User: The target is a DUF2218 domain-containing protein from Hyphomicrobiales.

Target sequence: MIKARTTVATPAASKYLQQLCKHFAHKAPATFDTKQGRVEFPFGLCELEARDNELAISCDSPDDLSMSKMQGVVGGHLERFAWREKLQVRWDQVHWDSGSDA

Starting antibody Fv, numbered sequentially along each chain: VH: QVQLQQSGAELARPGASVKLSCKASGYISTDTFTSWVKQRTGQGLEWIGENFPHLGYTYHNEKFRGKATLTADKSSSTAYVQLSSLTSEDSAVYFCARLDIRTFKTYWGQGTLVTVSA VL: DVLMTQTPLSLPVSLGDQASISCRSSQSLVGYNGDNLLEWYLQKPGQSPKLLIYKGSTRESGVPDRFSGSGSGTDFTLKISRVEAEDLGVYYCFQPLLLPYTFGGGTKLEIK

Folding the sequences together gives this model.
């Protein structure tokens, strides 16, 4: 399993977490509350945490193709739900395995 | 095994719209991404976009925004691309391709020729 | 968008020759797992593309071992060790890593 993470600055982290998880709960196994969420996609696992001023997202996928699809699906939905804030989700692939961010 | 059957050739006038279909036969899975690819005669391949209908996901290449609209019918395992405001630049063969994300296998349709002429 | 540049545009060969086709991307195609997400397709006249190589160097099932892919990052090569008549057509590289996904411009492998 490979991991990717992003944090998105927003004062509405819990709102977006719940919107994402509620949307996907009709389509995939999902559990969530106001602070944490978990969605099991065919291409991997997505976990979300709402913090005071950021939404943290951590994804696990079996390979890079699945991760590319995970990022497209999760990022695209978040950007659509957060259109008023004009959020852009950046999944910085740069050196996650070798990076200082661990 | 999975076979992708695309709709028949289209002959259209400038300004019209056409809707092309791509239907899977055999094993039908909701765990598939469907892509559309354009190829003008004697030209290369251009990726139009993809969707994953079960999750409500669609991505359109910006180059095709306003020209191509991807949709799907989950109940019949059919994907669609609608081409609007047709011009001669839209004359091409359009392919669908499906990625089964569980097996990582990709399947291609046979292509649909669209001819736009006055 | 990731620009994919193929060279040469046309590659005339005799049957039995070795052939080499280059693909260069404007951005790295290395994913999180260190894989190179680059694919090679062959399109024969009147047919849909057929996948030959994925992850830069892995042959798709049923593809003869005379096809090999190599390279990493931004520079990739497809080699055919002994060209057969069934190998003639247009070869495309493709990246499925960074949206929008993009193809190279194609390389026509044809008889001298």
């Amino acid at each position: 399993m490979i991991k990717a993470r992003t944090t998105v600055a927003t004062p509405a982290a819990s709102k977006y977490l719940q919107q994402l998880c509620k949307h996907f709960a009709h389509k995939a196994p999902a559990t969530f509350d106001t602070k944490q969420g978990r969605v099991e996609f065919p291409f991997g696992l997505c976990e979300l945490e709402a913090r005071d001023n950021e939404l943290a997202i951590s994804c696990d996928s079996p390979d890079d193709l699945s991760m590319s699809k995970m990022q497209g699906v999760v990022g695209g939905h978040l950007e659509r739900f957060a259109w008023r804030e004009k959020l852009q989700v950046r999944w910085d692939q740069v050196h996650w395995d070798s990076g200082s961010d661990a | 095994q999975v076979q992708l059957q695309q709709s028949g050739a289209e002959l259209a006038r400038p300004g019209a719209s056409v809707k092309l279909s791509c239907k899977a036969s055999g094993y039908i899975s909701t765990d598939t991404f469907t892509s559309w690819v354009k190829q003008r005669t004697g030209q290369g391949l251009e990726w139009i976009g993809e969707n994953f209908p079960h999750l409500g996901y669609t991505y359109h290449n910006e180059k095709f925004r306003g020209k191509a609209t991807l949709t799907a019918d989950k109940s019949s395992s059919t994907a669609y691309v609608q081409l609007s405001s047709l011009t001669s630049e839209d004359s091409a063969v359009y392919f669908c391709a499906r990625l089964d994300i569980r097996t990582f296998k990709t399947y291609w349709g046979q292509g649909t020729l669209v001819t736009v002429s006055a | 968008d990731v620009l994919m540049t193929q060279t040469p545009l046309s590659l005339p060969v005799s049957l039995g020759d070795q052939a080499s086709i280059s693909c260069r991307s404007s951005q790295s195609l290395v994913g999180y797992n260190g894989d190179n997400l680059l694919e090679w397709y062959l399109q024969k006249p009147g047919q849909s593309p057929k996948l030959l190589i994925y992850k830069g160097s892995t042959r798709e099932s049923g593809v003869p071992d005379r096809f090999s892919g190599s390279g990493s990052g931004t520079d990739f090569t497809l080699k055919i060790s002994r060209v057969e008549a069934e190998d003639l057509g247009v070869y495309y590289c493709f990246q499925p890593l960074l949206l929008p996904y993009t193809f190279g411009g194609g390389t026509k492998l044809e008889i001298k």

All structures and outcomes discussed here are computed predictions, not measurements.

Would you keep or drop a design with heavy-chain tyrosine 57 to alanine and isoleucine 101 to glycine?

Reply: Drop it; predicted binding suffers. Ala57 keeps target Val73 but loses Gly72, while Gly101 gives up target Pro42 and Phe43. Heavy-chain Asp31 and Leu99 also lose their packing. Neither substitution can be blamed alone.

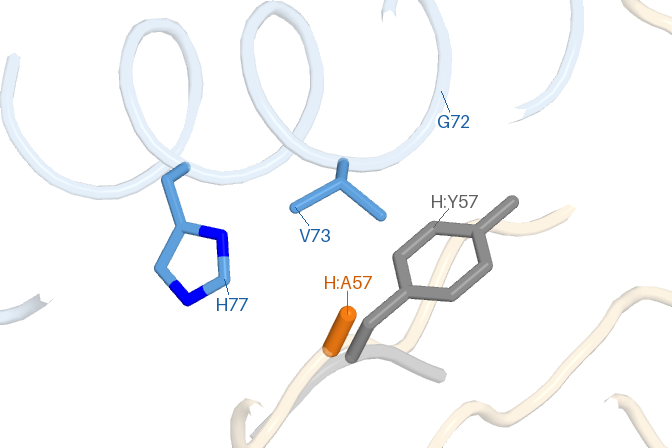
Heavy-chain tyrosine 57 (gray) to alanine (orange), with target Gly72, Val73 and His77 (blue). The close-ups each come from a single predicted structure, whose polar contacts are dashed; the text follows the consensus of the predictions, so the two can differ.

User: How does heavy-chain phenylalanine 52 to glycine compare with the reference, our best design so far?

Reply: It falls far short in predicted affinity. Phe52 rests against target Phe43, whereas glycine makes no lasting contact, suggesting that this aromatic packing matters.

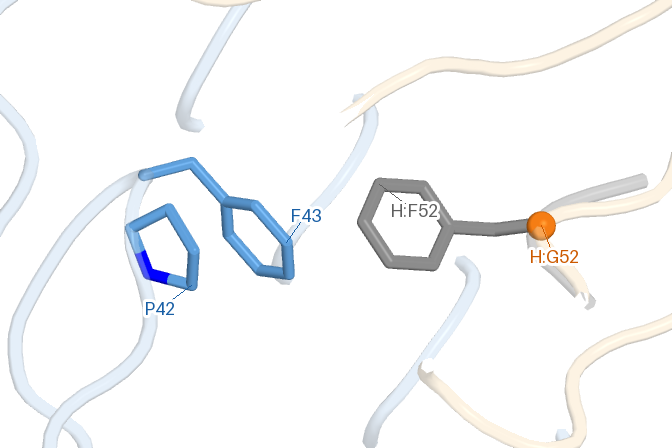
Heavy-chain phenylalanine 52 to glycine, with target Pro42 and Phe43.

User: What happens to binding with heavy-chain phenylalanine 33 to tyrosine?

Reply: It is predicted to drop sharply. Phe33 nestles against target Phe43, Lys69 and Val73. The added hydroxyl may suit this largely nonpolar spot poorly, but the variant cannot be placed reliably.

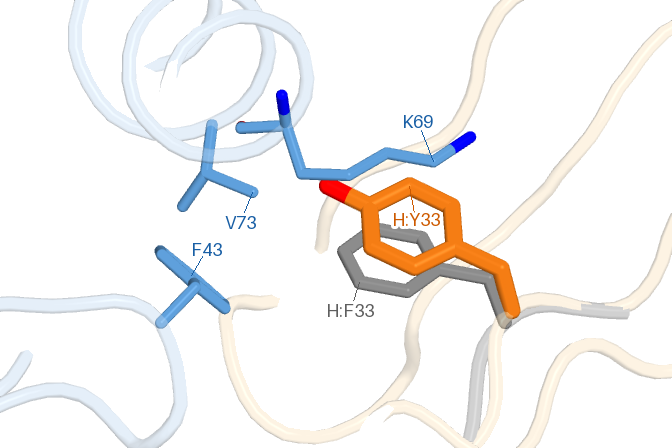
Heavy-chain phenylalanine 33 to tyrosine, overlaid on the earlier pose, with target Phe43, Lys69 and Val73.

User: How would binding shift with heavy-chain tyrosine 57 to valine and leucine 99 to threonine?

Reply: It is expected to weaken greatly. Tyr57 covers target Gly72 and Val73, and Leu99 meets target Leu65. Both substitutions reduce nonpolar surface, but without a dependable pose the cause is uncertain.

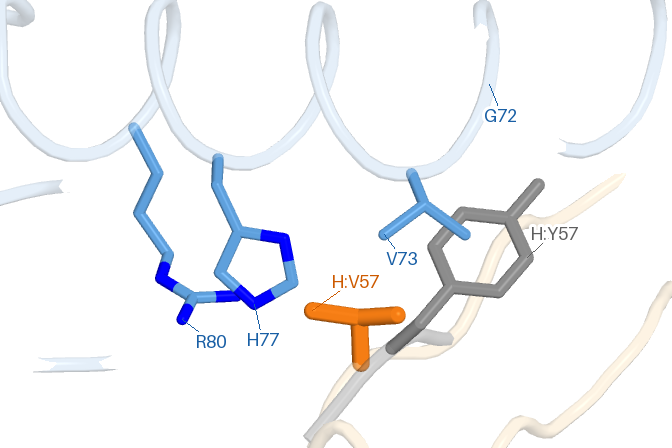
Heavy-chain tyrosine 57 to valine, overlaid on the earlier pose, with target Gly72, Val73, His77 and Arg80.

User: Should heavy-chain aspartate 31 to glutamate go into affinity maturation?

Reply: No; it seems to undermine predicted binding. Both side chains lie against target Pro42, so the contacts do not explain the loss.

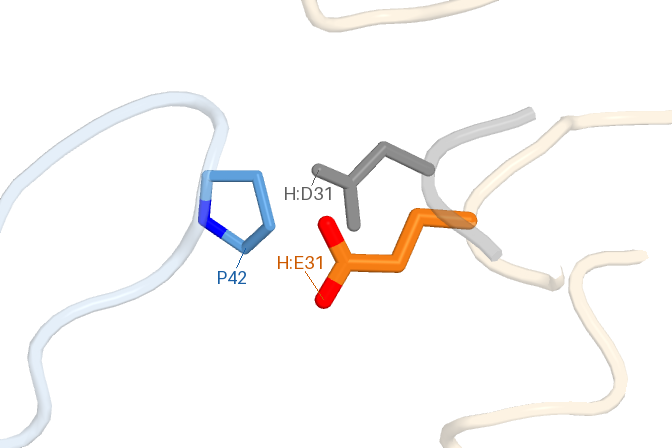
Heavy-chain aspartate 31 to glutamate, with target Pro42.

User: What would you expect from heavy-chain phenylalanine 33 to threonine?

Reply: Expect much weaker binding. Threonine loses target Phe43 and Val73 and only grazes Lys69, while heavy-chain Ile101 loses target Pro42. Threonine is probably too small to replace the ring.

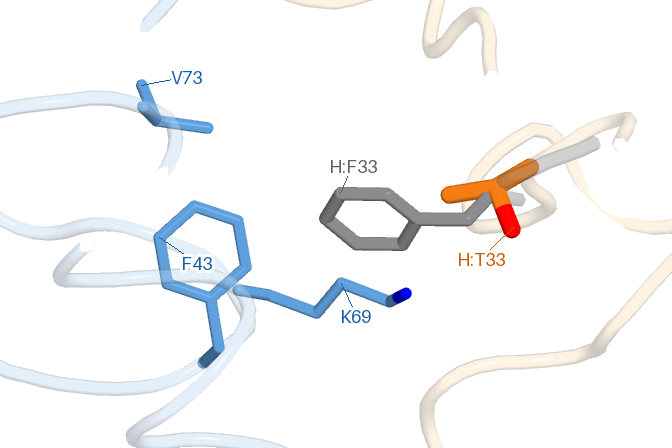
Heavy-chain phenylalanine 33 to threonine, with target Phe43, Lys69 and Val73.

User: Would you keep or drop light-chain tyrosine 32 to arginine?

Reply: Keep it; predicted binding improves, making this the new reference. Both CDR-L1 residues touch target Ile2 and Ala4 and make a backbone hydrogen bond to Asp64. Arginine trades target Met67, Gln71 and Gln93 for packing against Val94, a salt bridge with Asp92 and a hydrogen bond to that aspartate's backbone. The charge pairing plausibly outweighs the losses.

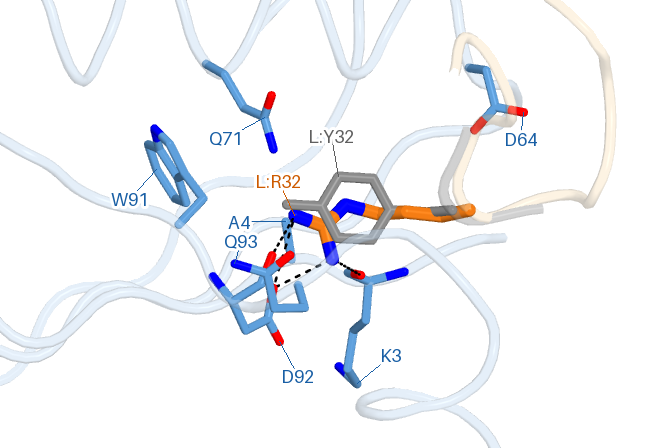
Light-chain tyrosine 32 to arginine, with target Ala4, Asp64, Gln71, Asp92 and Gln93.

User: How does heavy-chain histidine 54 to serine with arginine 102 to serine compare with the reference?

Reply: Its predicted affinity falls far short. His54 lies against target Lys27 and hydrogen-bonds to its backbone; Ser54 hardly reaches it. Ser102 loses the arginine's contact with target Pro42. Packing also shifts elsewhere, and the two effects cannot be separated.

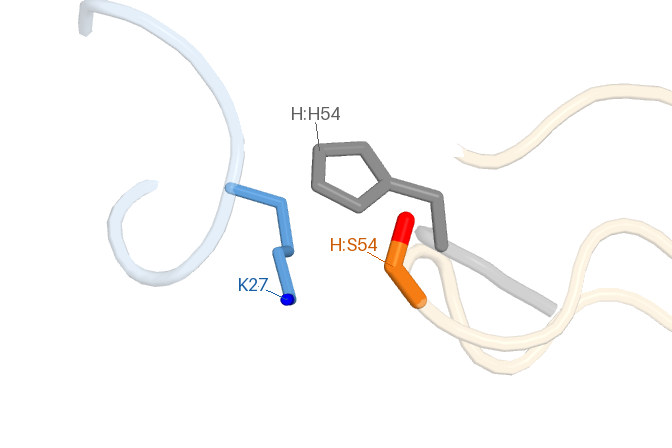
Heavy-chain histidine 54 to serine, with target Lys27.

User: What happens to binding with heavy-chain phenylalanine 104 to lysine?

Reply: It is predicted to go up, so this substitution joins light-chain Arg32 in the reference. In CDR-H3, Phe104 leans on target Asp63 and Leu65. Lysine keeps Leu65, forms a salt bridge with Asp63 and hydrogen-bonds to target Ser66. Its nonpolar stem and charged tip appear to suit this mixed surface.

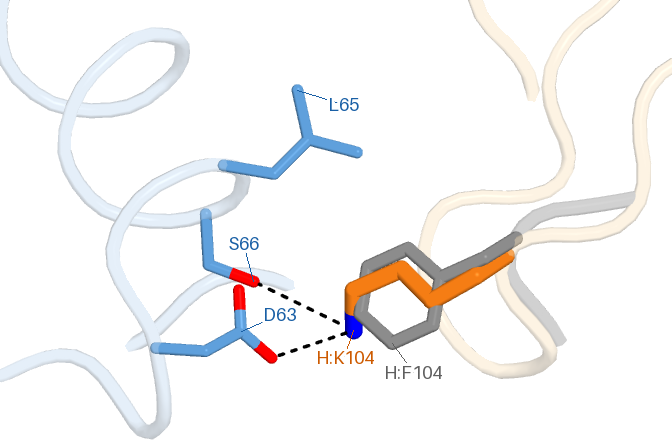
Heavy-chain phenylalanine 104 to lysine, with target Asp63, Leu65 and Ser66.

User: How would binding shift with light-chain glycine 31 to tyrosine and leucine 97 to valine?

Reply: It is predicted to weaken greatly. Position 31 swaps a backbone hydrogen bond to target Trp96 for packing against Asp64, while position 97 keeps its backbone bond to target Ser68. Light-chain Arg32 loses target Ala4 and its hydrogen bonds to Asp64 and Asp92. Tyrosine may displace the loop, though valine could contribute.

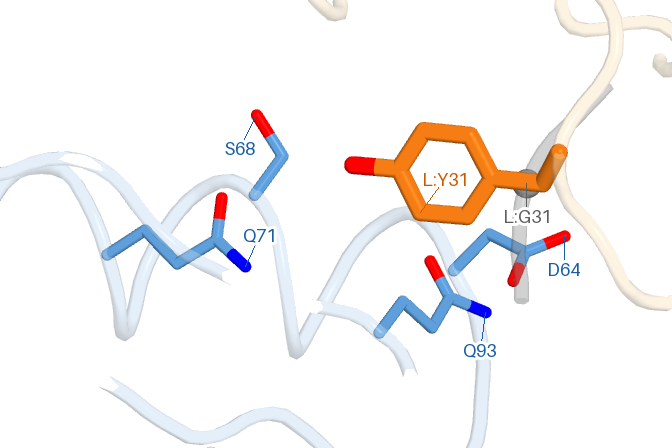
Light-chain glycine 31 to tyrosine, with target Asp64, Ser68, Gln71 and Gln93.

User: Should light-chain proline 96 to histidine go into affinity maturation?

Reply: It is optional; predicted binding seems unaffected, and the reference keeps proline. Histidine retains the backbone hydrogen bond to target Ser68 but loses Leu65. Heavy-chain Lys104 and light-chain Tyr101 lose hydrogen bonds, perhaps offset by new contacts from light-chain Gly34 and Asp35 to target Asp64.

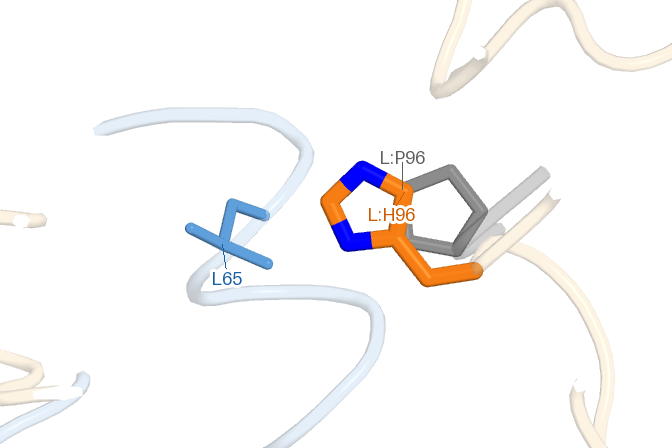
Light-chain proline 96 to histidine, with target Leu65.

User: What would you expect from heavy-chain phenylalanine 33 to tyrosine on the current reference?

Reply: Expect weaker binding. Tyrosine still meets target Phe43 and Lys69 but loses Val73, again suggesting that the hydroxyl fits poorly.

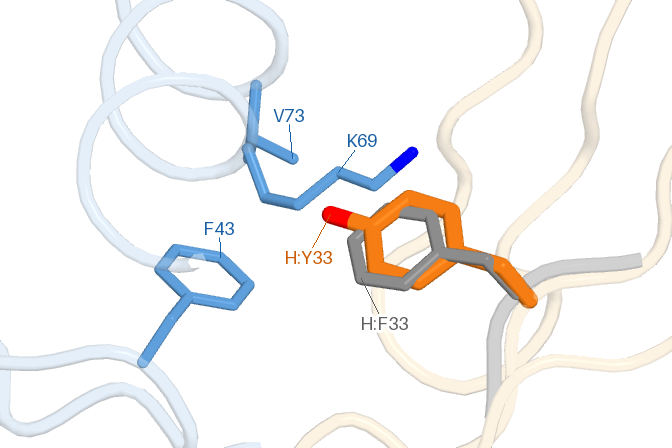
Heavy-chain phenylalanine 33 to tyrosine, with target Phe43, Lys69 and Val73.

User: Would you keep or drop heavy-chain leucine 55 to threonine?

Reply: Either way; predicted binding hardly shifts, and leucine stays. Threonine keeps target His23 and Phe24, loses Phe41 and Phe43, and gains packing and hydrogen bonds with His77. Polar contacts may compensate for the lost hydrophobic ones.

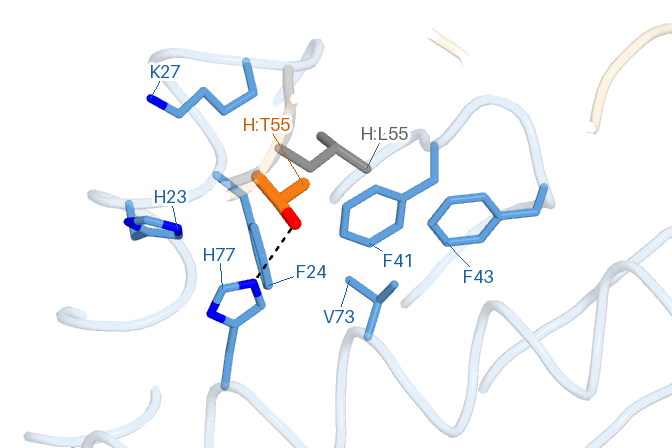
Heavy-chain leucine 55 to threonine, with target His23, Phe24, Phe41, Phe43 and His77.

User: How does heavy-chain aspartate 31 to arginine compare with the reference?

Reply: It matches closely in predicted affinity and is not carried forward. Aspartate rests on target Pro42, which arginine only brushes. Heavy-chain His54 and Ile101 gain packing against target Lys27 and Leu65, respectively. A negative charge seems unnecessary here.

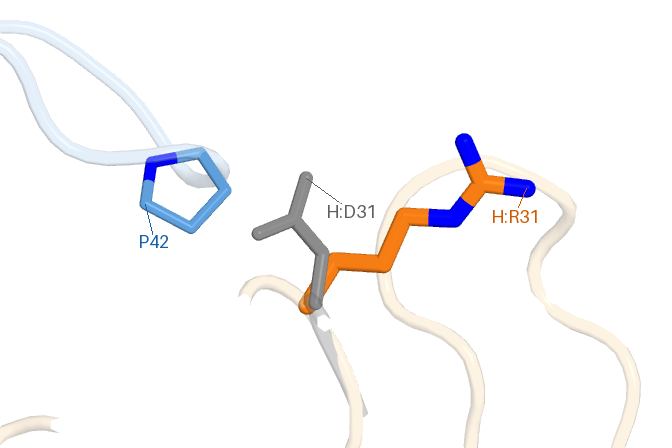
Heavy-chain aspartate 31 to arginine, with target Pro42.

User: What happens to binding with light-chain asparagine 33 to glycine and glycine 34 to tyrosine?

Reply: It is predicted to rise, and both enter the reference. Position 33 loses target Ile2 but keeps its backbone hydrogen bond to Asp64. Where Gly34 only skims target Asp64 and Trp96, Tyr34 makes a backbone bond to Asp64 and both touches and hydrogen-bonds to His95. Light-chain Asp35 also settles against target Asp64. Glycine may help the loop accommodate tyrosine, but neither substitution is tested alone.

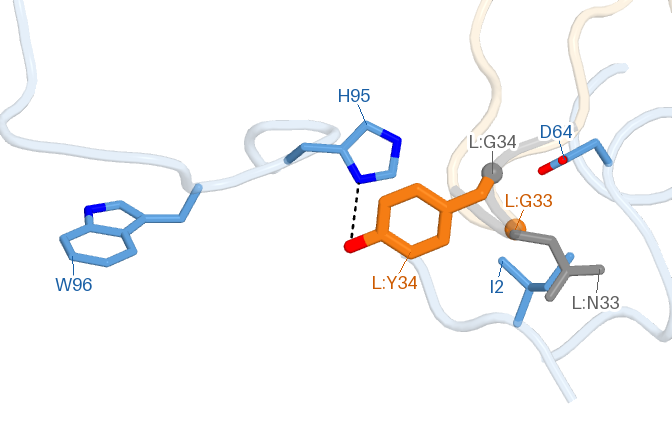
Light-chain asparagine 33 to glycine and glycine 34 to tyrosine, with target Ile2, Asp64, His95 and Trp96.

User: Which design is best overall, and what does this target want?

Reply: The best combines heavy-chain Lys104 with light-chain Arg32, Gly33 and Tyr34. It is predicted to bind far better than the start, with a confidently modelled interface.

Its sequence: VH: QVQLQQSGAELARPGASVKLSCKASGYISTDTFTSWVKQRTGQGLEWIGENFPHLGYTYHNEKFRGKATLTADKSSSTAYVQLSSLTSEDSAVYFCARLDIRTKKTYWGQGTLVTVSA VL: DVLMTQTPLSLPVSLGDQASISCRSSQSLVGRGYDNLLEWYLQKPGQSPKLLIYKGSTRESGVPDRFSGSGSGTDFTLKISRVEAEDLGVYYCFQPLLLPYTFGGGTKLEIK

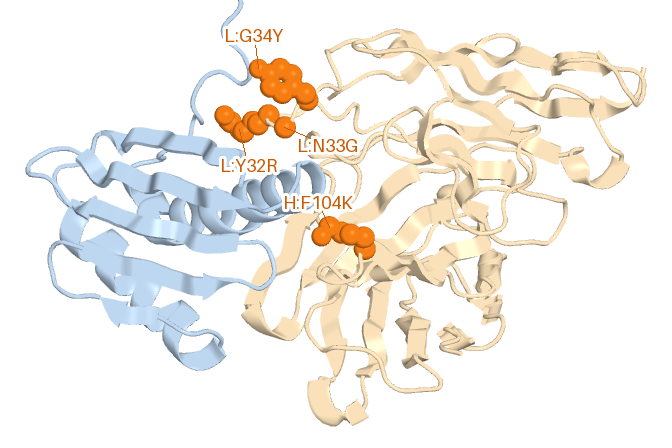
The final complex, target pale blue and binder pale orange, with side chains that differ from the start as orange spheres.

The predictions favor hydrophobic heavy-chain packing around target Phe43 and Val73, most clearly from Phe33 and Phe52. Heavy-chain His54, Tyr57, Leu99, Ile101 and Arg102 look worth keeping, though that evidence comes from paired substitutions. Heavy-chain position 55 accepts leucine or threonine.

Around that core, they favor positive side chains facing acidic ones: light-chain Arg32 at target Asp92, and heavy-chain Lys104 at target Asp63. They also favor light-chain Gly33 with Tyr34, reaching target Asp64 and His95. The best design retains the salt bridge from heavy-chain Glu50 to target Lys69 and the CDR-L3 hydrogen bonds to target Ser68.

In the heavy chain, the predictions argue against tyrosine or threonine at 33, glycine at 52 and glutamate at 31. In the light chain, they argue against combining Tyr31 with Val97, which disturbs the contacts of Arg32.